The nanobody covered a largely helical, arginine-rich surface of small ribosomal subunit protein uS15, along with parts of the neighbouring loops.

Target sequence: MSITAERKTELIQEYATKPNDTGSPEVQVAILSERIANLTEHFKDHGKDNHSRRGLLKLVSTRRRLLDYVKTVDDARYKALIEKLGLRR

Starting nanobody: EVQLQASGGGLVQAGGSLRLSCAASRSISSMNAVGWYRQAPGKQRELVASIFRDGGTSYPDSVKGRFAISRDNAENTVYLQMNSLKPEDTAVYYCNTIDENFEDFWGQGTQVTVSS

Computed backbone of the complex, before any changes:
């Protein structure tokens, strides 16, 4: 499922690592996490949508790849990010 | 938190079969998805198979018709049956869950090597 422009702007503002940050791993992971939650909610109402199933798996895989990248380059950034998102690993 | 233990990898000749198992530390029946990914050296991790809470499955074209995912909710175990194996299936295979709160958990991998 898509994310509203207003919600995307809120996430960018909350997770930006510097002014005008629209593309850092932190921002990207936050946007992905919102999309995952929206797709999971969609499944509760439309459980046989194979397109949305494949989309969910792709979003989760992409988020994991970005998180792994952040962990590799800066463990402190990684720990701060997973704490802010409420994730464990 | 979910702990996952993958097993069943090994060396097999092209055209052969293997069955991978993934034991979970808690119930998998309530999870949004359970599945398998693989990563070959120098390549990105890619989806191999997933089974969703309602029993629906998803496979990429590269394995469709050759691989089958199944689960045993009573044993908290997910299986991947791999048939007609090809050398390009050589990779480390990882099991994964997306739990009821949309968090992802990953197991350690099991090596699958397909000789030509």
């Amino acid at each position: 499922m898509s994310i509203t422009a207003e919600r995307k702007t809120e996430l960018i503002q909350e997770y930006a690592t510097k002014p005008n940050d629209t593309g850092s791993p932190e921002v990207q992971v936050a946007i992905l996490s919102e999309r995952i939650a929206n797709l999971t909610e969609h499944f509760k109402d439309h459980g046989k949508d194979n397109h949305s199933r494949r989309g969910l798996l792709k979003l989760v895989s992409t988020r994991r790849r970005l998180l792994d990248y952040v962990k590799t380059v800066d463990d402190a950034r990684y720990k701060a990010l997973i704490e802010k998102l409420g994730l464990r690993r | 938190e979910v702990q996952l233990q993958a097993s069943g990898g090994g060396l097999v000749q092209a055209g052969g079969s293997l069955r991978l198992s993934c034991a979970a530390s808690r119930s998998i029946s309530s999870m949004n998805a359970v599945g398998w990914y693989r990563q070959a050296p120098g390549k990105q991790r890619e989806l191999v198979a997933s089974i969703f809470r309602d029993g629906g499955t998803s496979y990429p074209d590269s394995v469709k018709g050759r691989f089958a995912i199944s689960r045993d909710n009573a044993e908290n175990t997910v299986y991947l049956q791999m048939n007609s194996l090809k050398p390009e299936d050589t990779a480390v295979y990882y099991c994964n869950t997306i739990d009821e709160n949309f968090e992802d958990f990953w197991g350690q991998g099991t090596q699958v090597t397909v000789s030509s």

Every verdict on binding, like every structure, was computed rather than measured. Residues were numbered sequentially along each chain, without an antibody numbering scheme.

At the start, the binder's Leu47 and Phe52 lay against target Leu57, while Phe52 and Asp54 of CDR2 met target Arg53. In CDR3, Ile98 and Asp104 rested on target Val60, Phe102 covered target Ile36, Ala37 and Thr40, and Glu103 reached target Leu87. Each trial changed the parent, meaning the best nanobody so far.

Trial 1 put tyrosine in place of Ser58 and scored level with the parent. This CDR2 serine had only grazed target Arg54 and Leu57. The ring settled against Arg54 without a predicted benefit, so serine stayed.

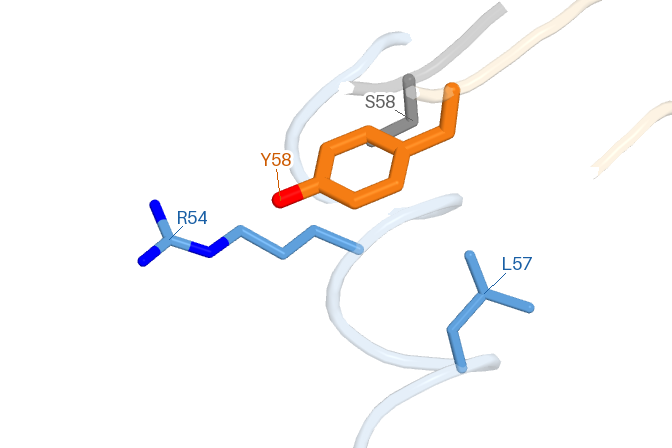
Tyrosine in place of Ser58 beside target Arg54 and Leu57, with the old side chain gray, the new one orange and target residues blue. The close-ups each come from a single predicted structure, whose polar contacts are dashed; only those that persist from model to model count as bonds in the text.

Trial 2 combined tyrosine in place of Ala33, glycine in place of Ser58 and tyrosine in place of Phe102, and was predicted to diminish binding. The binder's Ala33 and Ser58 had made marginal contact, whereas Phe102 supplied packing and a backbone hydrogen bond to target Arg63. No reliable pose emerged, leaving the cause unresolved.

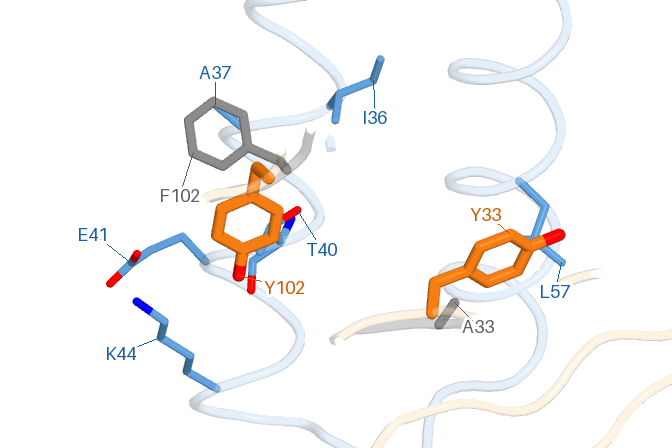
Tyrosines in place of Phe102 and Ala33, overlaid on the parent's pose near target Ile36, Ala37, Thr40 and Leu57.

With glutamate in place of Asn32, valine in place of Asp54 and glycine in place of Thr57, trial 3 scored below the parent. The variant could not be placed with confidence. Valine could not keep the salt bridge from Asp54 to target Arg53, a plausible cost, though the changes at the two lightly touching positions may also have mattered.

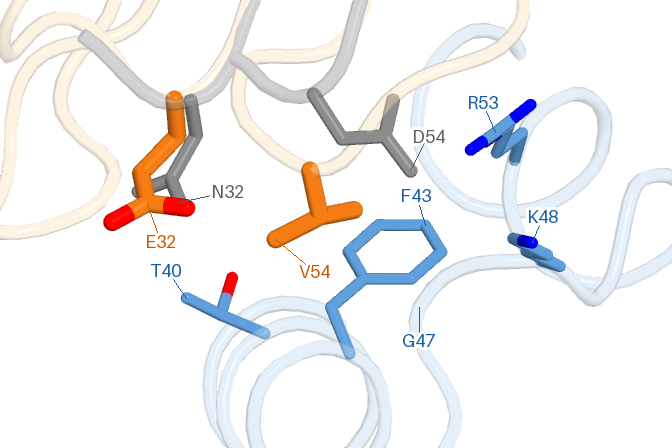
Valine in place of Asp54 and glutamate in place of Asn32, overlaid on the parent's pose near target Thr40, Lys48 and Arg53.

Glycine in place of Ile98, in trial 4, was predicted to diminish binding. The pose was uncertain, but removing the side chain presumably uncovered target Val60 and loosened CDR3.

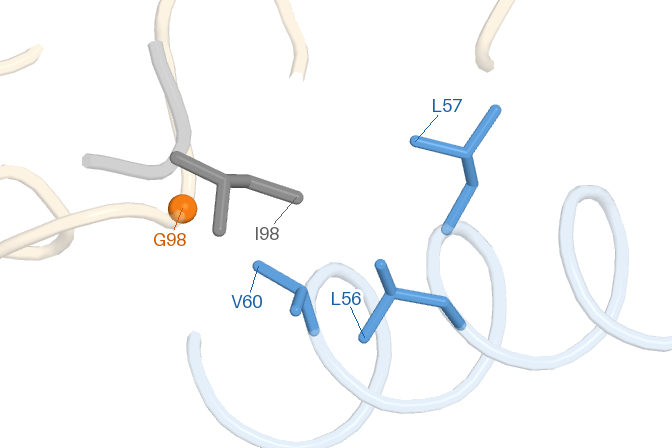
Glycine in place of Ile98, overlaid on the parent's pose near target Leu56, Leu57 and Val60.

Trial 5 brought threonine in place of Ser50, valine in place of Ile98 and glycine in place of Asp104. It scored below the parent and gave no dependable pose. The serine had merely brushed target Leu57. The other changes shortened both side chains lying on target Val60 and removed the acid paired with target Arg64, either of which could have hurt.

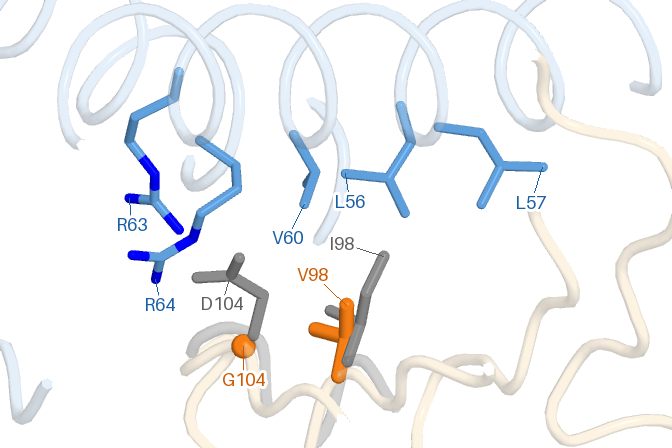
Glycine in place of Asp104 and valine in place of Ile98, overlaid on the parent's pose near target Val60, Arg63 and Arg64.

Trial 6 used leucine in place of Asn32, leucine in place of Ile98 and lysine in place of Glu103, and was predicted to boost binding. The binder's Leu98 reached target Leu56 as well as Val60. Its Lys103 stayed on target Leu87 and added a hydrogen bond to the backbone of Arg88, while Leu32 in CDR1 still only skimmed target Thr40. In the framework, Glu1 met target Arg89, and Tyr37 touched target Ser61 and hydrogen-bonded to the Leu57 backbone. Broader hydrophobic packing and the new bonds may both have helped, but no change was isolated. All three were carried forward.

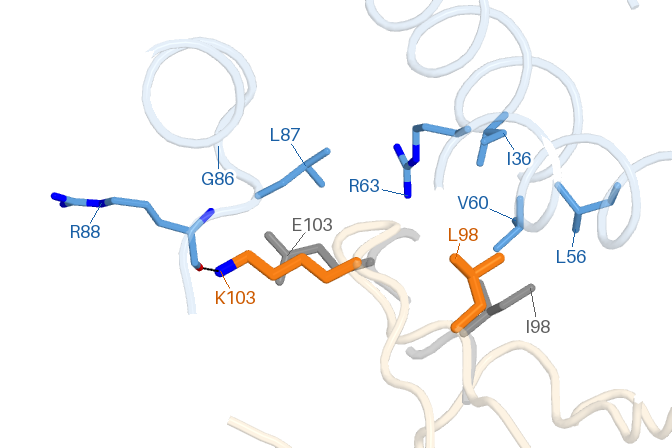
Lysine in place of Glu103 and leucine in place of Ile98, with target Leu56, Val60, Leu87 and Arg88.

Serine in place of Gly56 left predicted binding essentially unchanged in trial 7. It made fuller contact with target Arg53, which CDR2 already engaged, and was not kept.

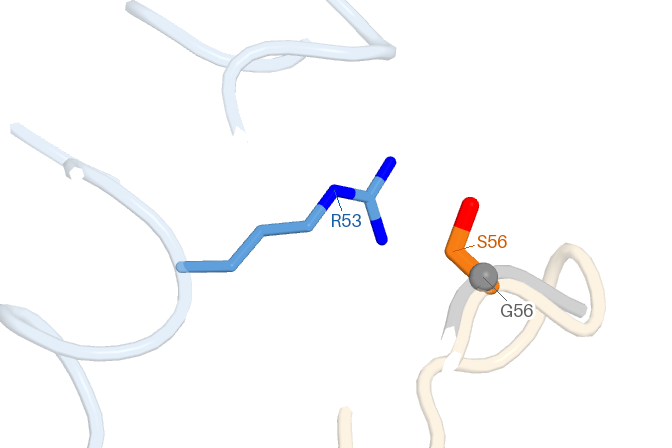
Serine in place of Gly56 beside target Arg53.

In trial 8, leucine in place of Ser58 scored above the parent. The serine by then lay against target Arg54, whereas leucine spanned Asn50, Arg53 and Arg54. Arginine has a nonpolar stem beneath its charged tip, which probably suited the leucine. The gain came even though the binder's Tyr37 lost its contacts with target Leu57 and Ser61, and Phe52 lost one with target Leu56. This variant became the parent.

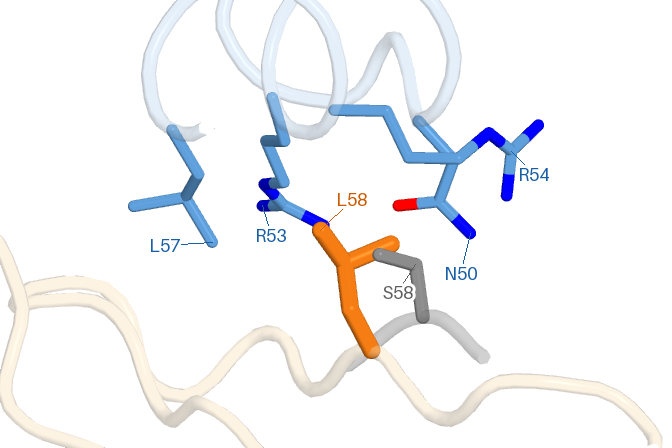
Leucine in place of Ser58 among target Asn50, Arg53, Arg54 and Leu57.

Trial 9, with serine in place of Leu32, isoleucine in place of Phe52 and leucine in place of Asp104, scored far below the parent. In that parent, Leu32 rested on target Thr40, Phe52 lay across target Arg53 and Leu57, and Asp104 paired with both target Arg63 and Arg64. Losing the ring or the charge could explain the drop, but the changes came together and yielded no trustworthy pose.

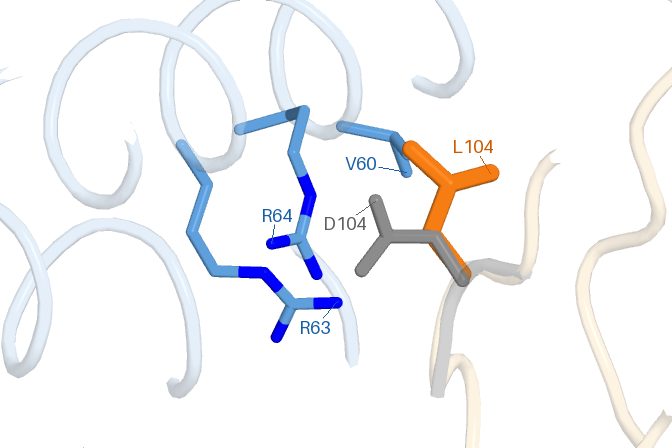
Leucine in place of Asp104, overlaid on the parent's pose near target Val60, Arg63 and Arg64.

Glutamine in place of Asp104, alone in trial 10, was predicted to diminish binding sharply. The neutral amide still touched target Val60, but both salt bridges disappeared, and the binder's Arg45 now sat near the like-charged target Arg64. The negative charge therefore seemed to be this position's main contribution.

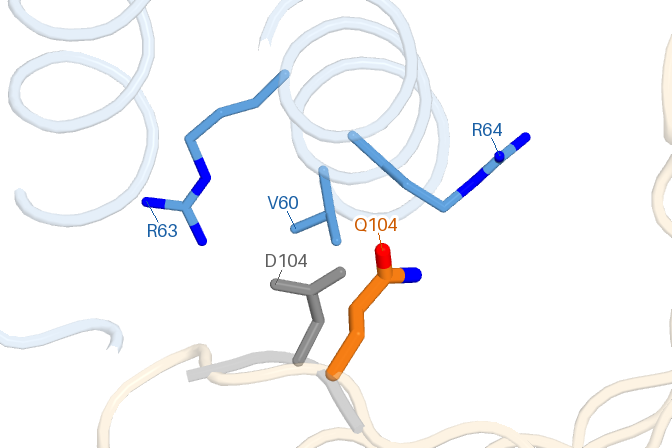
Glutamine in place of Asp104, with target Val60, Arg63 and Arg64.

Trial 11 put tyrosine in place of Gly56 and scored about even with the parent. Where glycine had hardly reached target Arg53, tyrosine lay against it and Asn50, hydrogen-bonding to the latter. The binder's Tyr59 also gained a backbone hydrogen bond to target Arg54. The contacts did not explain the flat result, and glycine remained.

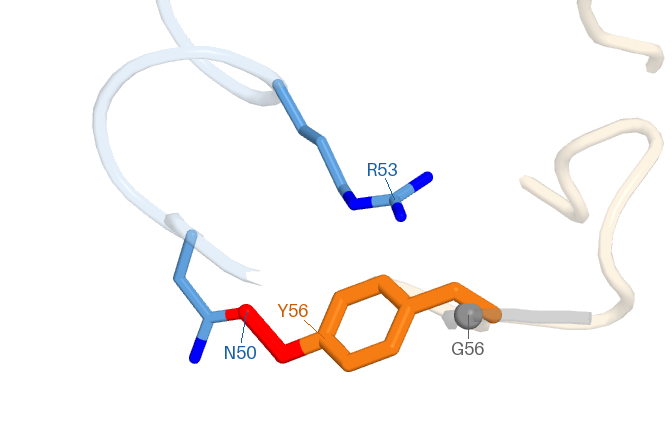
Tyrosine in place of Gly56 beside target Asn50 and Arg53.

Methionine in place of Phe52 scored far below the parent in trial 12, with no credible pose. Although hydrophobic, a flexible chain probably could not reproduce the flat face that the ring had offered target Arg53 and Leu57.

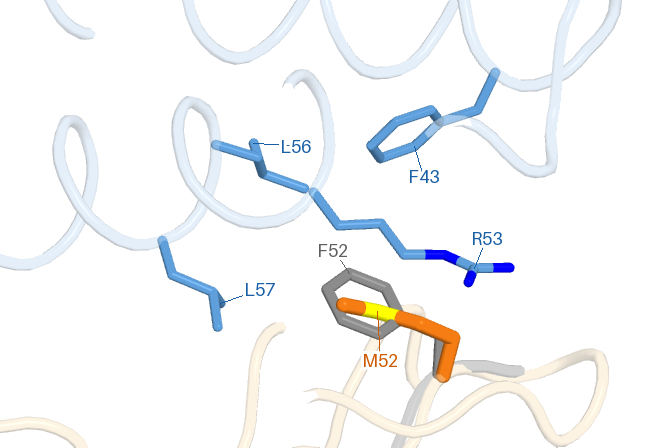
Methionine in place of Phe52, overlaid on the parent's pose near target Phe43, Arg53, Leu56 and Leu57.

In trial 13, glutamine in place of Leu98 was predicted to diminish binding greatly. Its placement was uncertain, but burying a polar amide against target Leu56 and Val60 would likely have cost hydrogen bonds to water without replacing them.

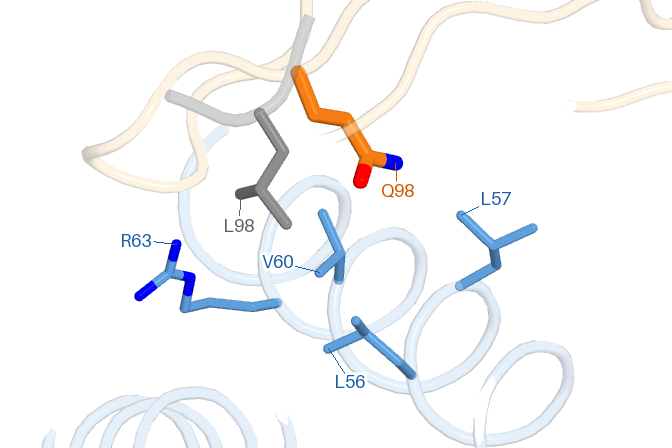
Glutamine in place of Leu98, with target Leu56, Leu57, Val60 and Arg63.

Trial 14 combined threonine in place of Leu32, aspartate in place of Leu98 and glutamate in place of Phe102, and scored far below the parent. The nanobody took a different pose. Its Thr32 and Glu102 moved from around target Thr40 to Leu57, while its Asp98 hydrogen-bonded to target Ser61 and paired with Arg64 and Arg65. The new salt bridges apparently did not repay the loss of the original packing.

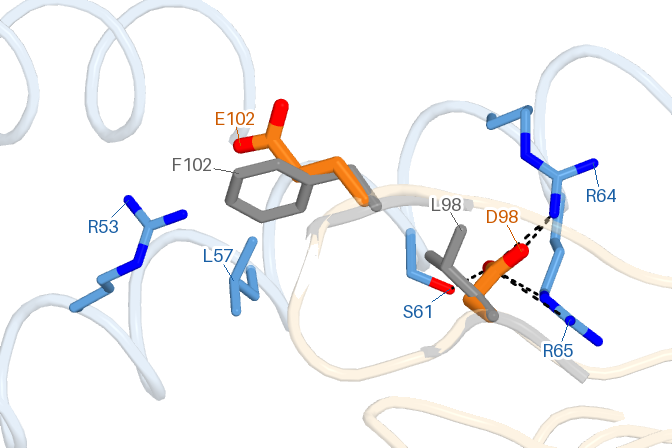
Aspartate in place of Leu98 and glutamate in place of Phe102, with the parent overlaid on the new pose near target Leu57, Ser61, Arg64 and Arg65.

Tryptophan in place of Leu58, in trial 15, was predicted to diminish binding severely. It retained contact with target Arg54 but lost Asn50 and Arg53, suggesting that the large, rigid ring could not fit where leucine had.

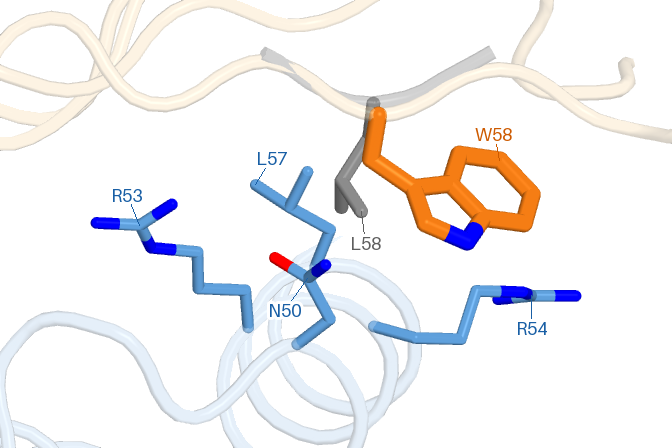
Tryptophan in place of Leu58 among target Asn50, Arg53, Arg54 and Leu57.

Trial 16 put glutamine in place of Phe102 and scored above the parent. Glutamine lay on the same target residues, Ile36, Ala37 and Thr40, and the backbone hydrogen bond to target Arg63 persisted. The contacts thus left the gain unexplained, though they showed that this packing needed no ring. The change was kept.

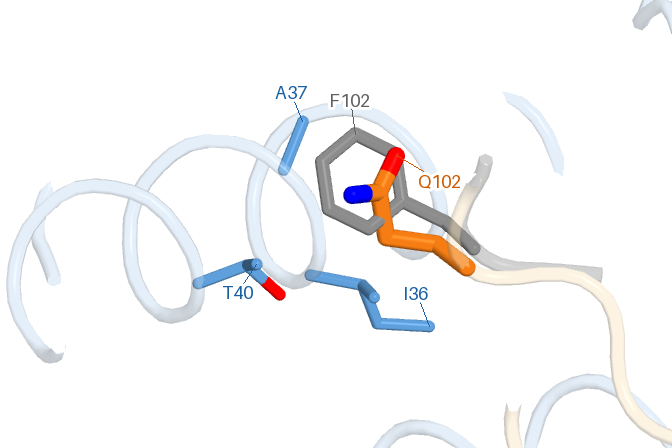
Glutamine in place of Phe102 beside target Ile36, Ala37 and Thr40.

That variant was the best overall, carrying Leu32, Leu58, Leu98, Gln102 and Lys103. It scored far above the start, and its interface was predicted with moderate confidence.

Final nanobody: EVQLQASGGGLVQAGGSLRLSCAASRSISSMLAVGWYRQAPGKQRELVASIFRDGGTLYPDSVKGRFAISRDNAENTVYLQMNSLKPEDTAVYYCNTLDENQKDFWGQGTQVTVSS

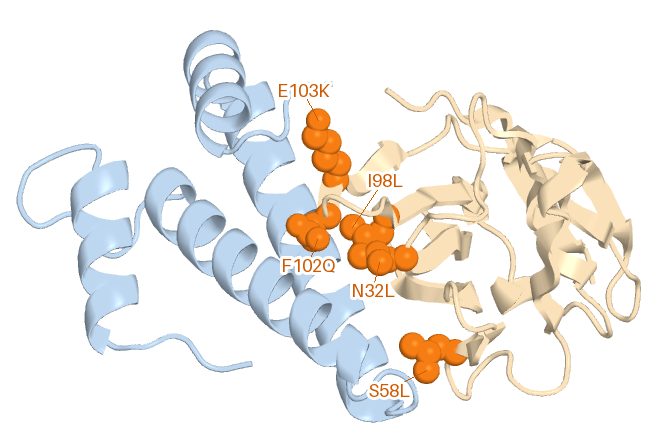
The final complex, with the target pale blue, the binder pale orange and side chains that differed from the start as orange spheres.

The predictions favored a binder that covered the target's hydrophobic Leu56, Leu57 and Val60 while accommodating the surrounding arginines. Single changes pointed to four key binder residues: an aromatic ring at 52, leucine at 58, a sizeable aliphatic side chain at 98, and an acid at 104 facing target Arg63 and Arg64. Glutamine was preferred to phenylalanine at 102. Support for the binder's Leu32, Asp54 and Lys103 was weaker, since those positions changed only in combinations, and extra contact at 56 brought no predicted gain. The predictions argued against neutralizing 104, putting glycine or a polar group at 98, removing the ring at 52, or enlarging 58 to tryptophan.